# Minibinder variants against a DUF2195 family protein

The starting design was an 84-residue minibinder that set two helices and a loop against the strands and loops of its target, a DUF2195 family protein from Pseudomonadota.

Target sequence, possibly a single domain: MAARKYKFIFVFLVSSCAVANDSGSINISNQLSSCITVTNTAVSEDSEIPVFSFDLKVDKPISECGCKSALGAYTVYTISGDFKSYILGGKVGFIASSHKLLPLSAEKKLINKKKLVIELSCAQPD

Starting binder: RRFRSARERFRRALREFRRRFSRRITAFFLNLLAARFNGDPPPQFSFERYPGGDPLSPAERAEFREARRFFRAHGSAFDARRAV

This is the structural model for those sequences.
Amino acid sequence: MAARKYKFIFVFLVSSCAVANDSGSINISNQLSSCITVTNTAVSEDSEIPVFSFDLKVDKPISECGCKSALGAYTVYTISGDFKSYILGGKVGFIASSHKLLPLSAEKKLINKKKLVIELSCAQPD
Amino acid sequence: RRFRSARERFRRALREFRRRFSRRITAFFLNLLAARFNGDPPPQFSFERYPGGDPLSPAERAEFREARRFFRAHGSAFDARRAV
């Protein structure tokens, strides 16, 4: 129990798949990991608008993870030292297992050579 | 494979949109485009506000209306699932 909790804490802090971008890193922070599983992650880097792709598996409704609807959200931000810089975000359906494509930036230069985080979470109603 | 071809069309649609509209307006429509491709319910216009919660200026609202007209006029090009 305690050893598994410590392992989960460390895994959660560095967990989720890391996907390389141009000389940076991409960390996927799945806040809904007890409800959804993210696999087969990839980032398209052949265009001005990088796109994150993954297979979504819905293990149970995200309402069981504290969400108020079946609509989830993703948030993209960069980390530079102690600073977080929001890039973009939006809503994404976590209703049924499916393949998802999420744009990461309206301009590739905003994320090049930076630590990028893609956070998956409940959607804000507002 | 089917989703691979649709993924290329989705990226092409994103590039065309980004080329025509400002970064802030394009960002509003990225979620609409993604929802359409993902088969998710379309978000209402008043989904999550952009950074700082700032409303659109009059000039940005005008650009938004142009972007919405462009999105509607090219709707089938933005629906990657319909390419199957």
């Amino acid at each position: 129990m305690a050893a598994r909790k410590y392992k989960f804490i460390f895994v959660f802090l560095v967990s989720s798949c890391a996907v390389a971008n141009d000389s940076g890193s991409i960390n996927i922070s799945n806040q809904l990991s007890s409800c959804i599983t993210v696999t087969n992650t990839a980032v398209s880097e052949d265009s001005e608008i990088p796109v994150f792709s993954f297979d979504l598996k819905v293990d149970k409704p995200i309402s069981e993870c504290g969400c108020k609807s079946a609509l989830g959200a993703y948030t993209v931000y960069t980390i530079s030292g102690d600073f977080k810089s929001y890039i973009l975000g939006g809503k994404v359906g976590f209703i049924a297992s499916s393949h998802k494509l999420l744009p990461l930036s309206a301009e590739k230069k905003l994320i090049n050579k930076k630590k990028l985080v893609i956070e998956l979470s409940c959607a804000q109603p507002d | 494979r089917r989703f691979r071809s649709a993924r290329e069309r989705f990226r092409r649609a994103l590039r065309e949109f980004r080329r025509r509209f400002s970064r802030r307006i394009t960002a509003f429509f990225l979620n609409l485009l993604a929802a359409r491709f993902n088969g998710d319910p379309p978000p209402q216009f008043s989904f999550e506000r952009y950074p700082g919660g700032d409303p659109l200026s009059p000039a940005e609202r005008a650009e938004f209306r142009e972007a919405r007209r462009f999105f509607r006029a090219h709707g089938s090009a933005f629906d990657a699932r319909r390419a199957v």

On binder helix 1, R7, F10 and L14 covered target L101, V51 and I49, while R11 reached target S44 and D46. On helix 2, L30 and A34 rested against target P103, and N31 and N38 hydrogen-bonded to the target backbone. Binder D40, in the following loop, paired with target K100.

All structures and effects reported here were computed by a predictive model, not measured. Each variant was built from, and compared with, the best design up to that point, called the reference. Mutations always refer to the binder.

Variant 1. As for N38->G, the binder ended up with weaker predicted binding. N38 on helix 2 had lain against target K100 and hydrogen-bonded to the backbone of target L101. With glycine, which has no side chain to do either, the binder could not be placed reliably.

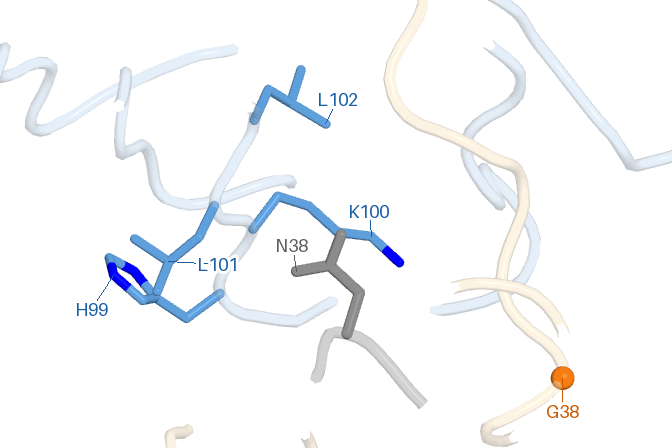
N38->G laid onto the reference pose, with the old side chain in gray, the new residue in orange and target H99, K100, L101 and L102 in blue. The close-ups each come from a single predicted structure, whose polar contacts are dashed; some don't hold up in repeat predictions, and the text doesn't count them.

Variant 2. Together, F10->H and D40->W lowered predicted affinity. F10 had touched target V51 and L101, while D40 had met target V92, the G93 backbone and the charge of K100. No dependable pose emerged. A more polar ring on helix 1, a bulky residue replacing the loop's salt bridge, or both could have been responsible.

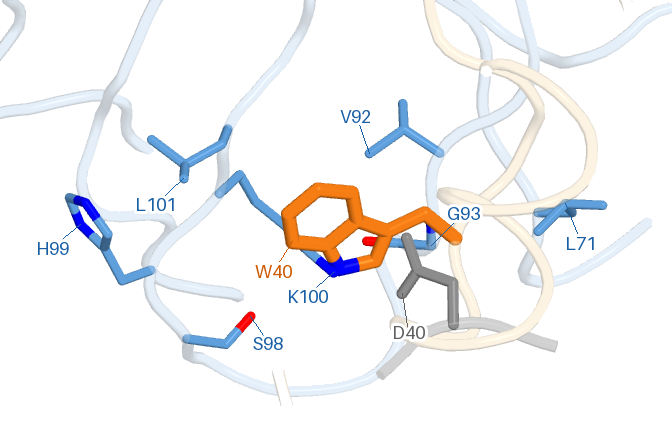
D40->W laid onto the reference pose, near target L71, V92, G93 and K100.

Variant 3. L14->R, compared with the reference, was predicted to reduce affinity. The leucine on helix 1 had rested on target I49, and the variant's placement was uncertain. A charged side chain probably suited this nonpolar contact poorly.

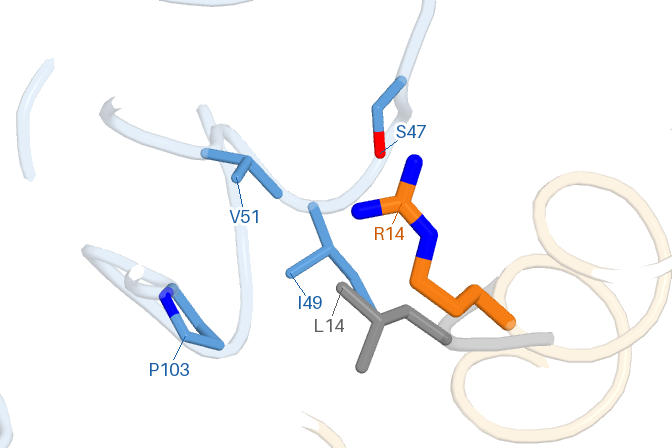
L14->R with target S47, I49, V51 and P103.

Variant 4. Under N38->Q, modelled affinity went down. Glutamine kept the amide but added a methylene, and no clear binding arrangement resulted. The hydrogen bond to the target L101 backbone may have depended on the shorter reach of asparagine.

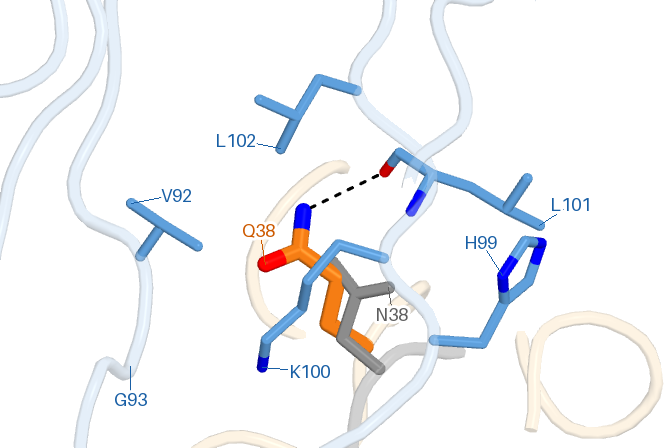
N38->Q with target V92, G93, K100 and L101.

Variant 5. In comparison to the reference, the binder carrying F37->R showed a large gain in predicted affinity. F37 on helix 2 had only grazed target L101, whereas arginine settled against it. The binder also shifted: its R23 formed a salt bridge with target E107, its A27 met target L88, and its F10 left target V51 and L101. The gain may have owed more to this repositioning than to the arginine's own contact. This variant became the reference.

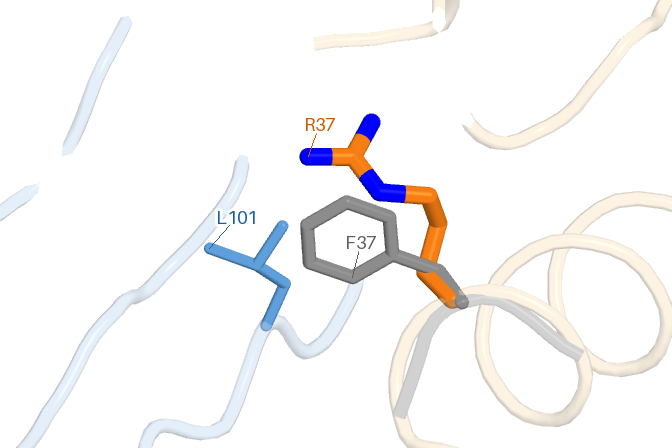
F37->R beside target L101.

Variant 6. With P41->I, the binder was predicted to end up binding worse. The loop proline had leaned on target L71, but isoleucine found no lasting contact. The rigid proline ring may have held the loop in position.

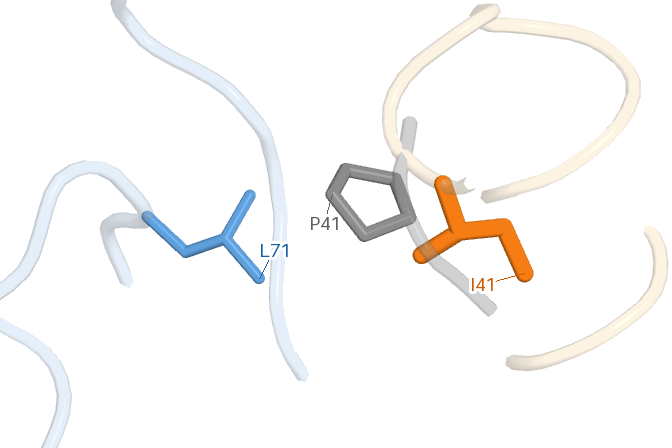
P41->I beside target L71.

Variant 7. N38->D sharply lowered computed affinity. The contacts of N38 with target K100 and L101 gave way to an uncertain pose. Aspartate matches asparagine in size, but it is charged and its side chain cannot donate a hydrogen bond, which suggested that the neutral amide mattered.

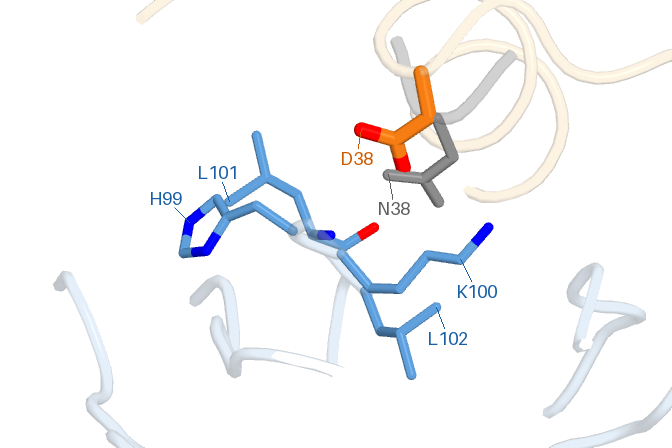
N38->D laid onto the reference pose, with target H99, K100, L101 and L102.

Variant 8. A83->L, set against the reference, was predicted to enhance affinity greatly. The alanine in the C-terminal tail had made no consistent contact. Leucine reached target V51 and L101, and the neighbouring binder V84 settled onto target S44, V51 and L101. The larger side chain apparently anchored the tail on the hydrophobic patch that binder F10 had vacated. The mutation was carried forward.

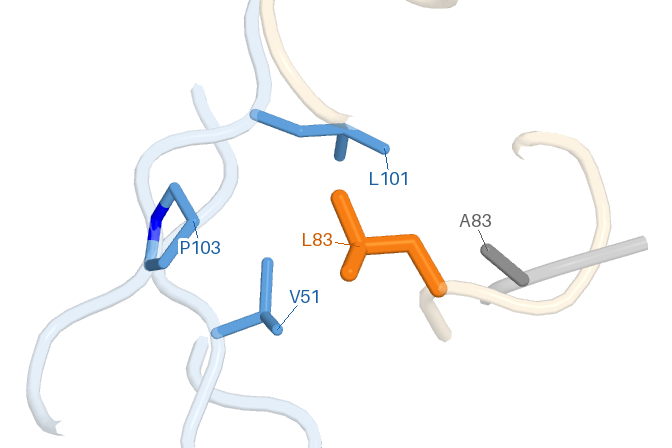
A83->L with target V51, L101 and P103.

Variant 9. Under T26->F, predicted affinity held about steady. The ring on helix 2 kept threonine's contact with target A106 and added I49, while binder R18 gained contact with target E107. However, binder L14 lost target I49, and binder V84 lost target S44 and V51. Gains and losses seemed to cancel, and the reference kept T26.

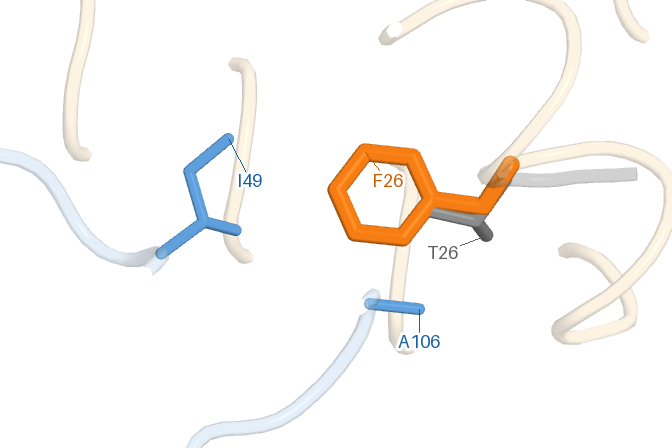
T26->F with target I49 and A106.

Variant 10. Relative to the reference, the binder carrying R18->V showed a large loss of modelled affinity. R18 on helix 1 had formed a salt bridge with target E48 and a hydrogen bond to the target A106 backbone. Short, nonpolar valine could supply neither, which may explain why no trustworthy pose was found.

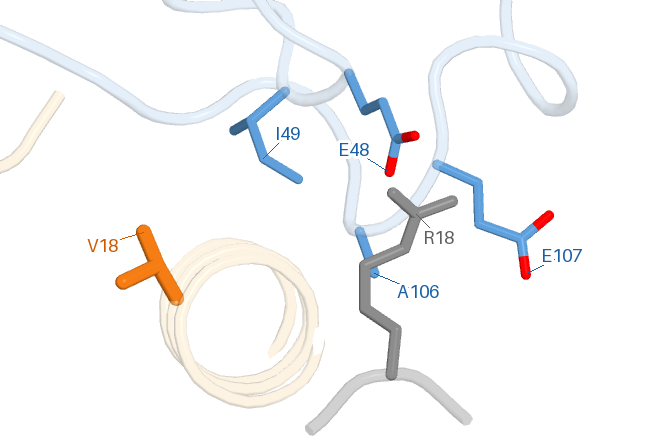
R18->V laid onto the reference pose, with target E48, I49, A106 and E107.

Variant 11. As for R37->F with R82->L, the binder ended up with stronger predicted binding. The restored phenylalanine lay against target H99 as well as L101, where arginine had met only L101. In the tail, R82 had lacked a stable contact and L82 just brushed target S47. Binder R18 traded its salt bridge to target E48 for contact with I49, and binder P51 left target Y86. Both mutations entered the reference, although this comparison alone could not divide the credit.

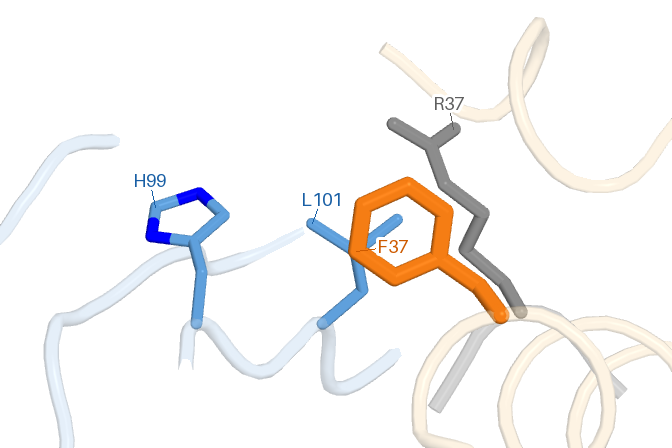
R37->F with target H99 and L101.

Variant 12. Combining R15->K and A34->F lowered predicted affinity substantially. On helix 1, lysine lost the salt bridge that R15 had made with target E48. On helix 2, phenylalanine extended alanine's contact with target P103 to V51 and L101. Yet binder F10 and R11 lost contacts along target D46 to E48, and binder R23 came near the like charge of target K109. The ring may have crowded the interface and displaced helix 1.

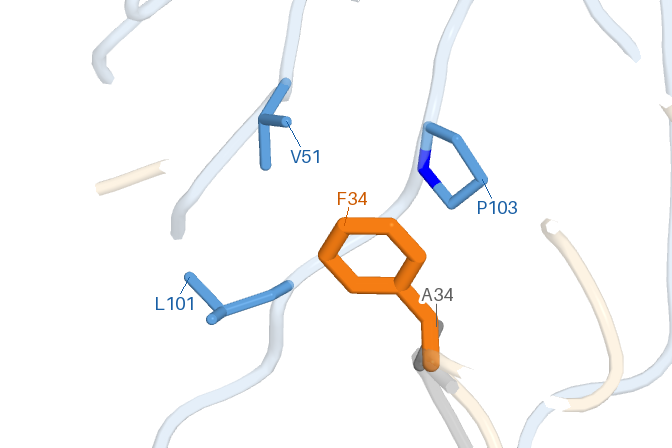
A34->F with target V51, L101 and P103.

Variant 13. R15->K alone, compared with the reference, was predicted to reduce affinity. Lysine hardly reached target E48, which paired with binder R18 instead, and binder F10 left target S47. Positive charge was apparently insufficient without the length and broad tip of arginine. The loss was smaller than in variant 12, suggesting that A34->F had added harm there.

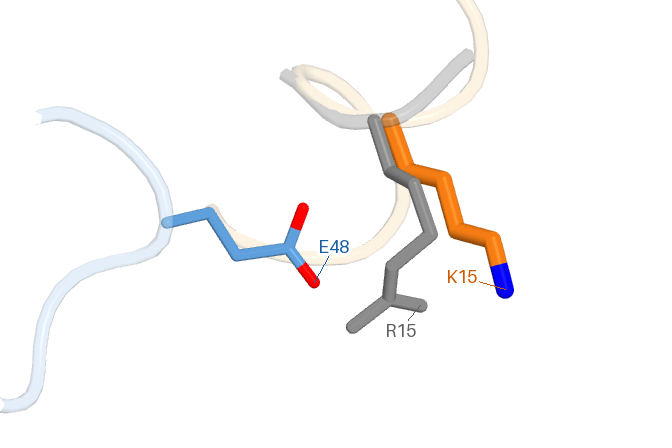
R15->K beside target E48.

Variant 14. Under F37->R, applied now to the reference with L82 and L83, computed affinity went down. Arginine kept target L101 but gave up H99. Binder L83 lost target L101 and its backbone hydrogen bond to S47, and new contacts from binder R18 and V84 evidently did not compensate. The mutation that had helped in variant 5 thus seemed to depend on context, with phenylalanine preferred once this tail shared target L101.

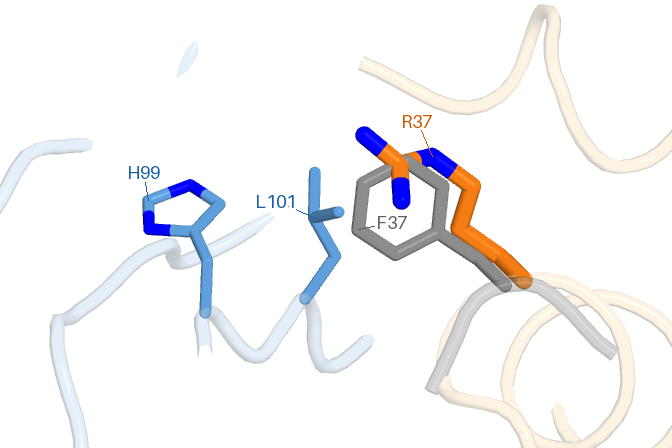
F37->R with target H99 and L101.

Variant 15. In comparison to the reference, the binder carrying R23->M showed a loss of predicted affinity. Methionine on helix 2 kept the contact with target L110 and added A106, but could not replace the salt bridge to E107. Binder F10 also left target S47, while binder L14 and R18 gained target E48. The lost charge pair probably outweighed the added contacts.

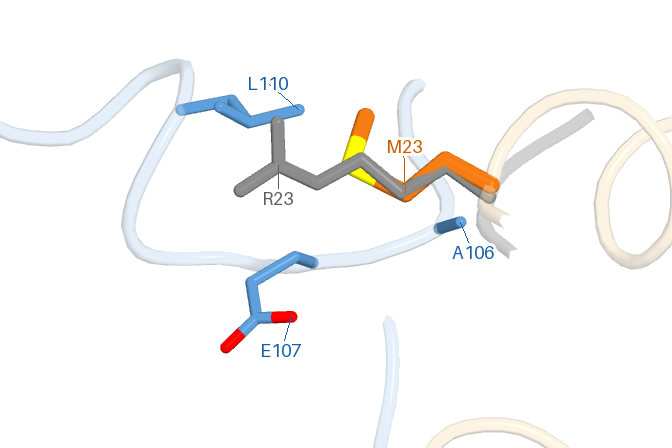
R23->M with target A106, E107 and L110.

Variant 16. With R18->Y and V84->N, the binder was predicted to end up binding far worse. R18 had touched target I49 and bonded to the A106 backbone, and V84 had covered target S44, V51 and L101. The variant had no well-defined pose, so contacts could not show whether the ring on helix 1 or the more polar tail cost more.

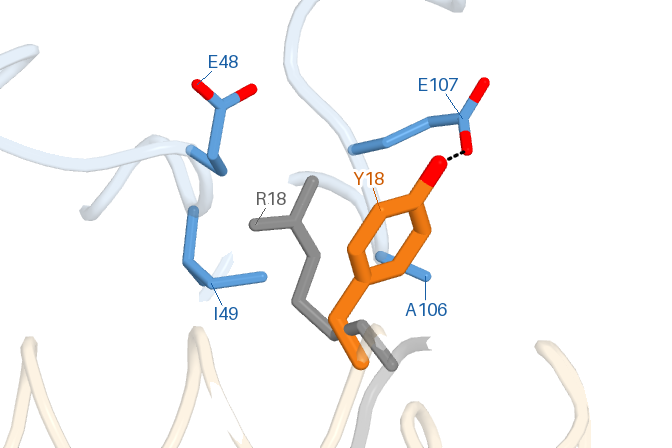
R18->Y with target E48, I49, A106 and E107.

Variant 17. Pairing L14->N with A34->L greatly lowered modelled affinity. L14 had sat on target I49 and A34 on target P103, but the variant's position was unresolved. Lost hydrophobic contact at position 14 and excess bulk at 34 both fitted earlier results, though neither mutation was tested alone.

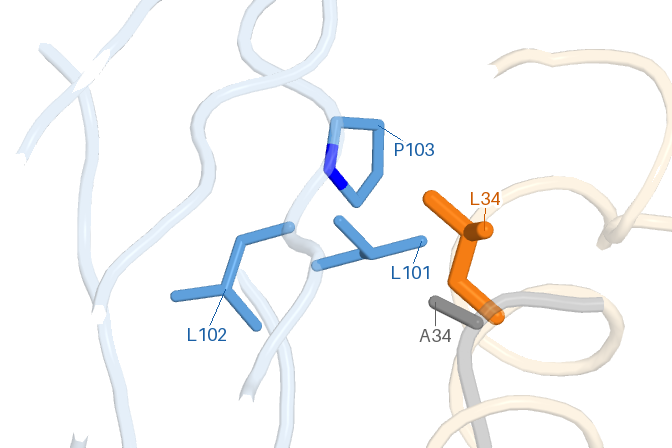
A34->L with target L101, L102 and P103.

The best design overall was variant 11, which was predicted to bind far better than the start and had a confidently modelled interface. Because position 37 had returned to phenylalanine, its net mutations were R82->L and A83->L.

Final binder: RRFRSARERFRRALREFRRRFSRRITAFFLNLLAARFNGDPPPQFSFERYPGGDPLSPAERAEFREARRFFRAHGSAFDARLLV

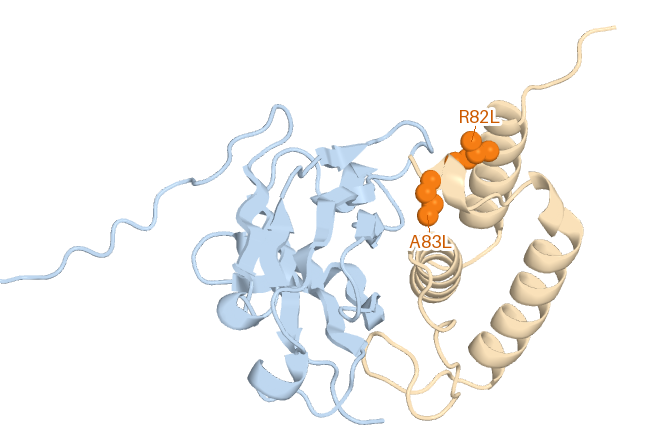
The final complex, with the target in pale blue, the binder in pale orange and the side chains from R82->L and A83->L as orange spheres.

The predictions favored a binder that covered target V51 and L101 with a hydrophobic tail, through L83 and V84, and kept nonpolar L14 on target I49. On helix 2 they favored asparagine at 38 over glycine, glutamine or aspartate, and probably a small residue at 34 against target P103. Phenylalanine suited position 37 with the final tail, although arginine had done better with the original one. Around this core they favored arginines at binder positions 15, 18 and 23, facing target E48, the A106 backbone and E107 respectively, and proline at 41 against target L71. They disfavored replacing those arginines or placing a charge at 14, and added bulk at 26 brought no predicted benefit.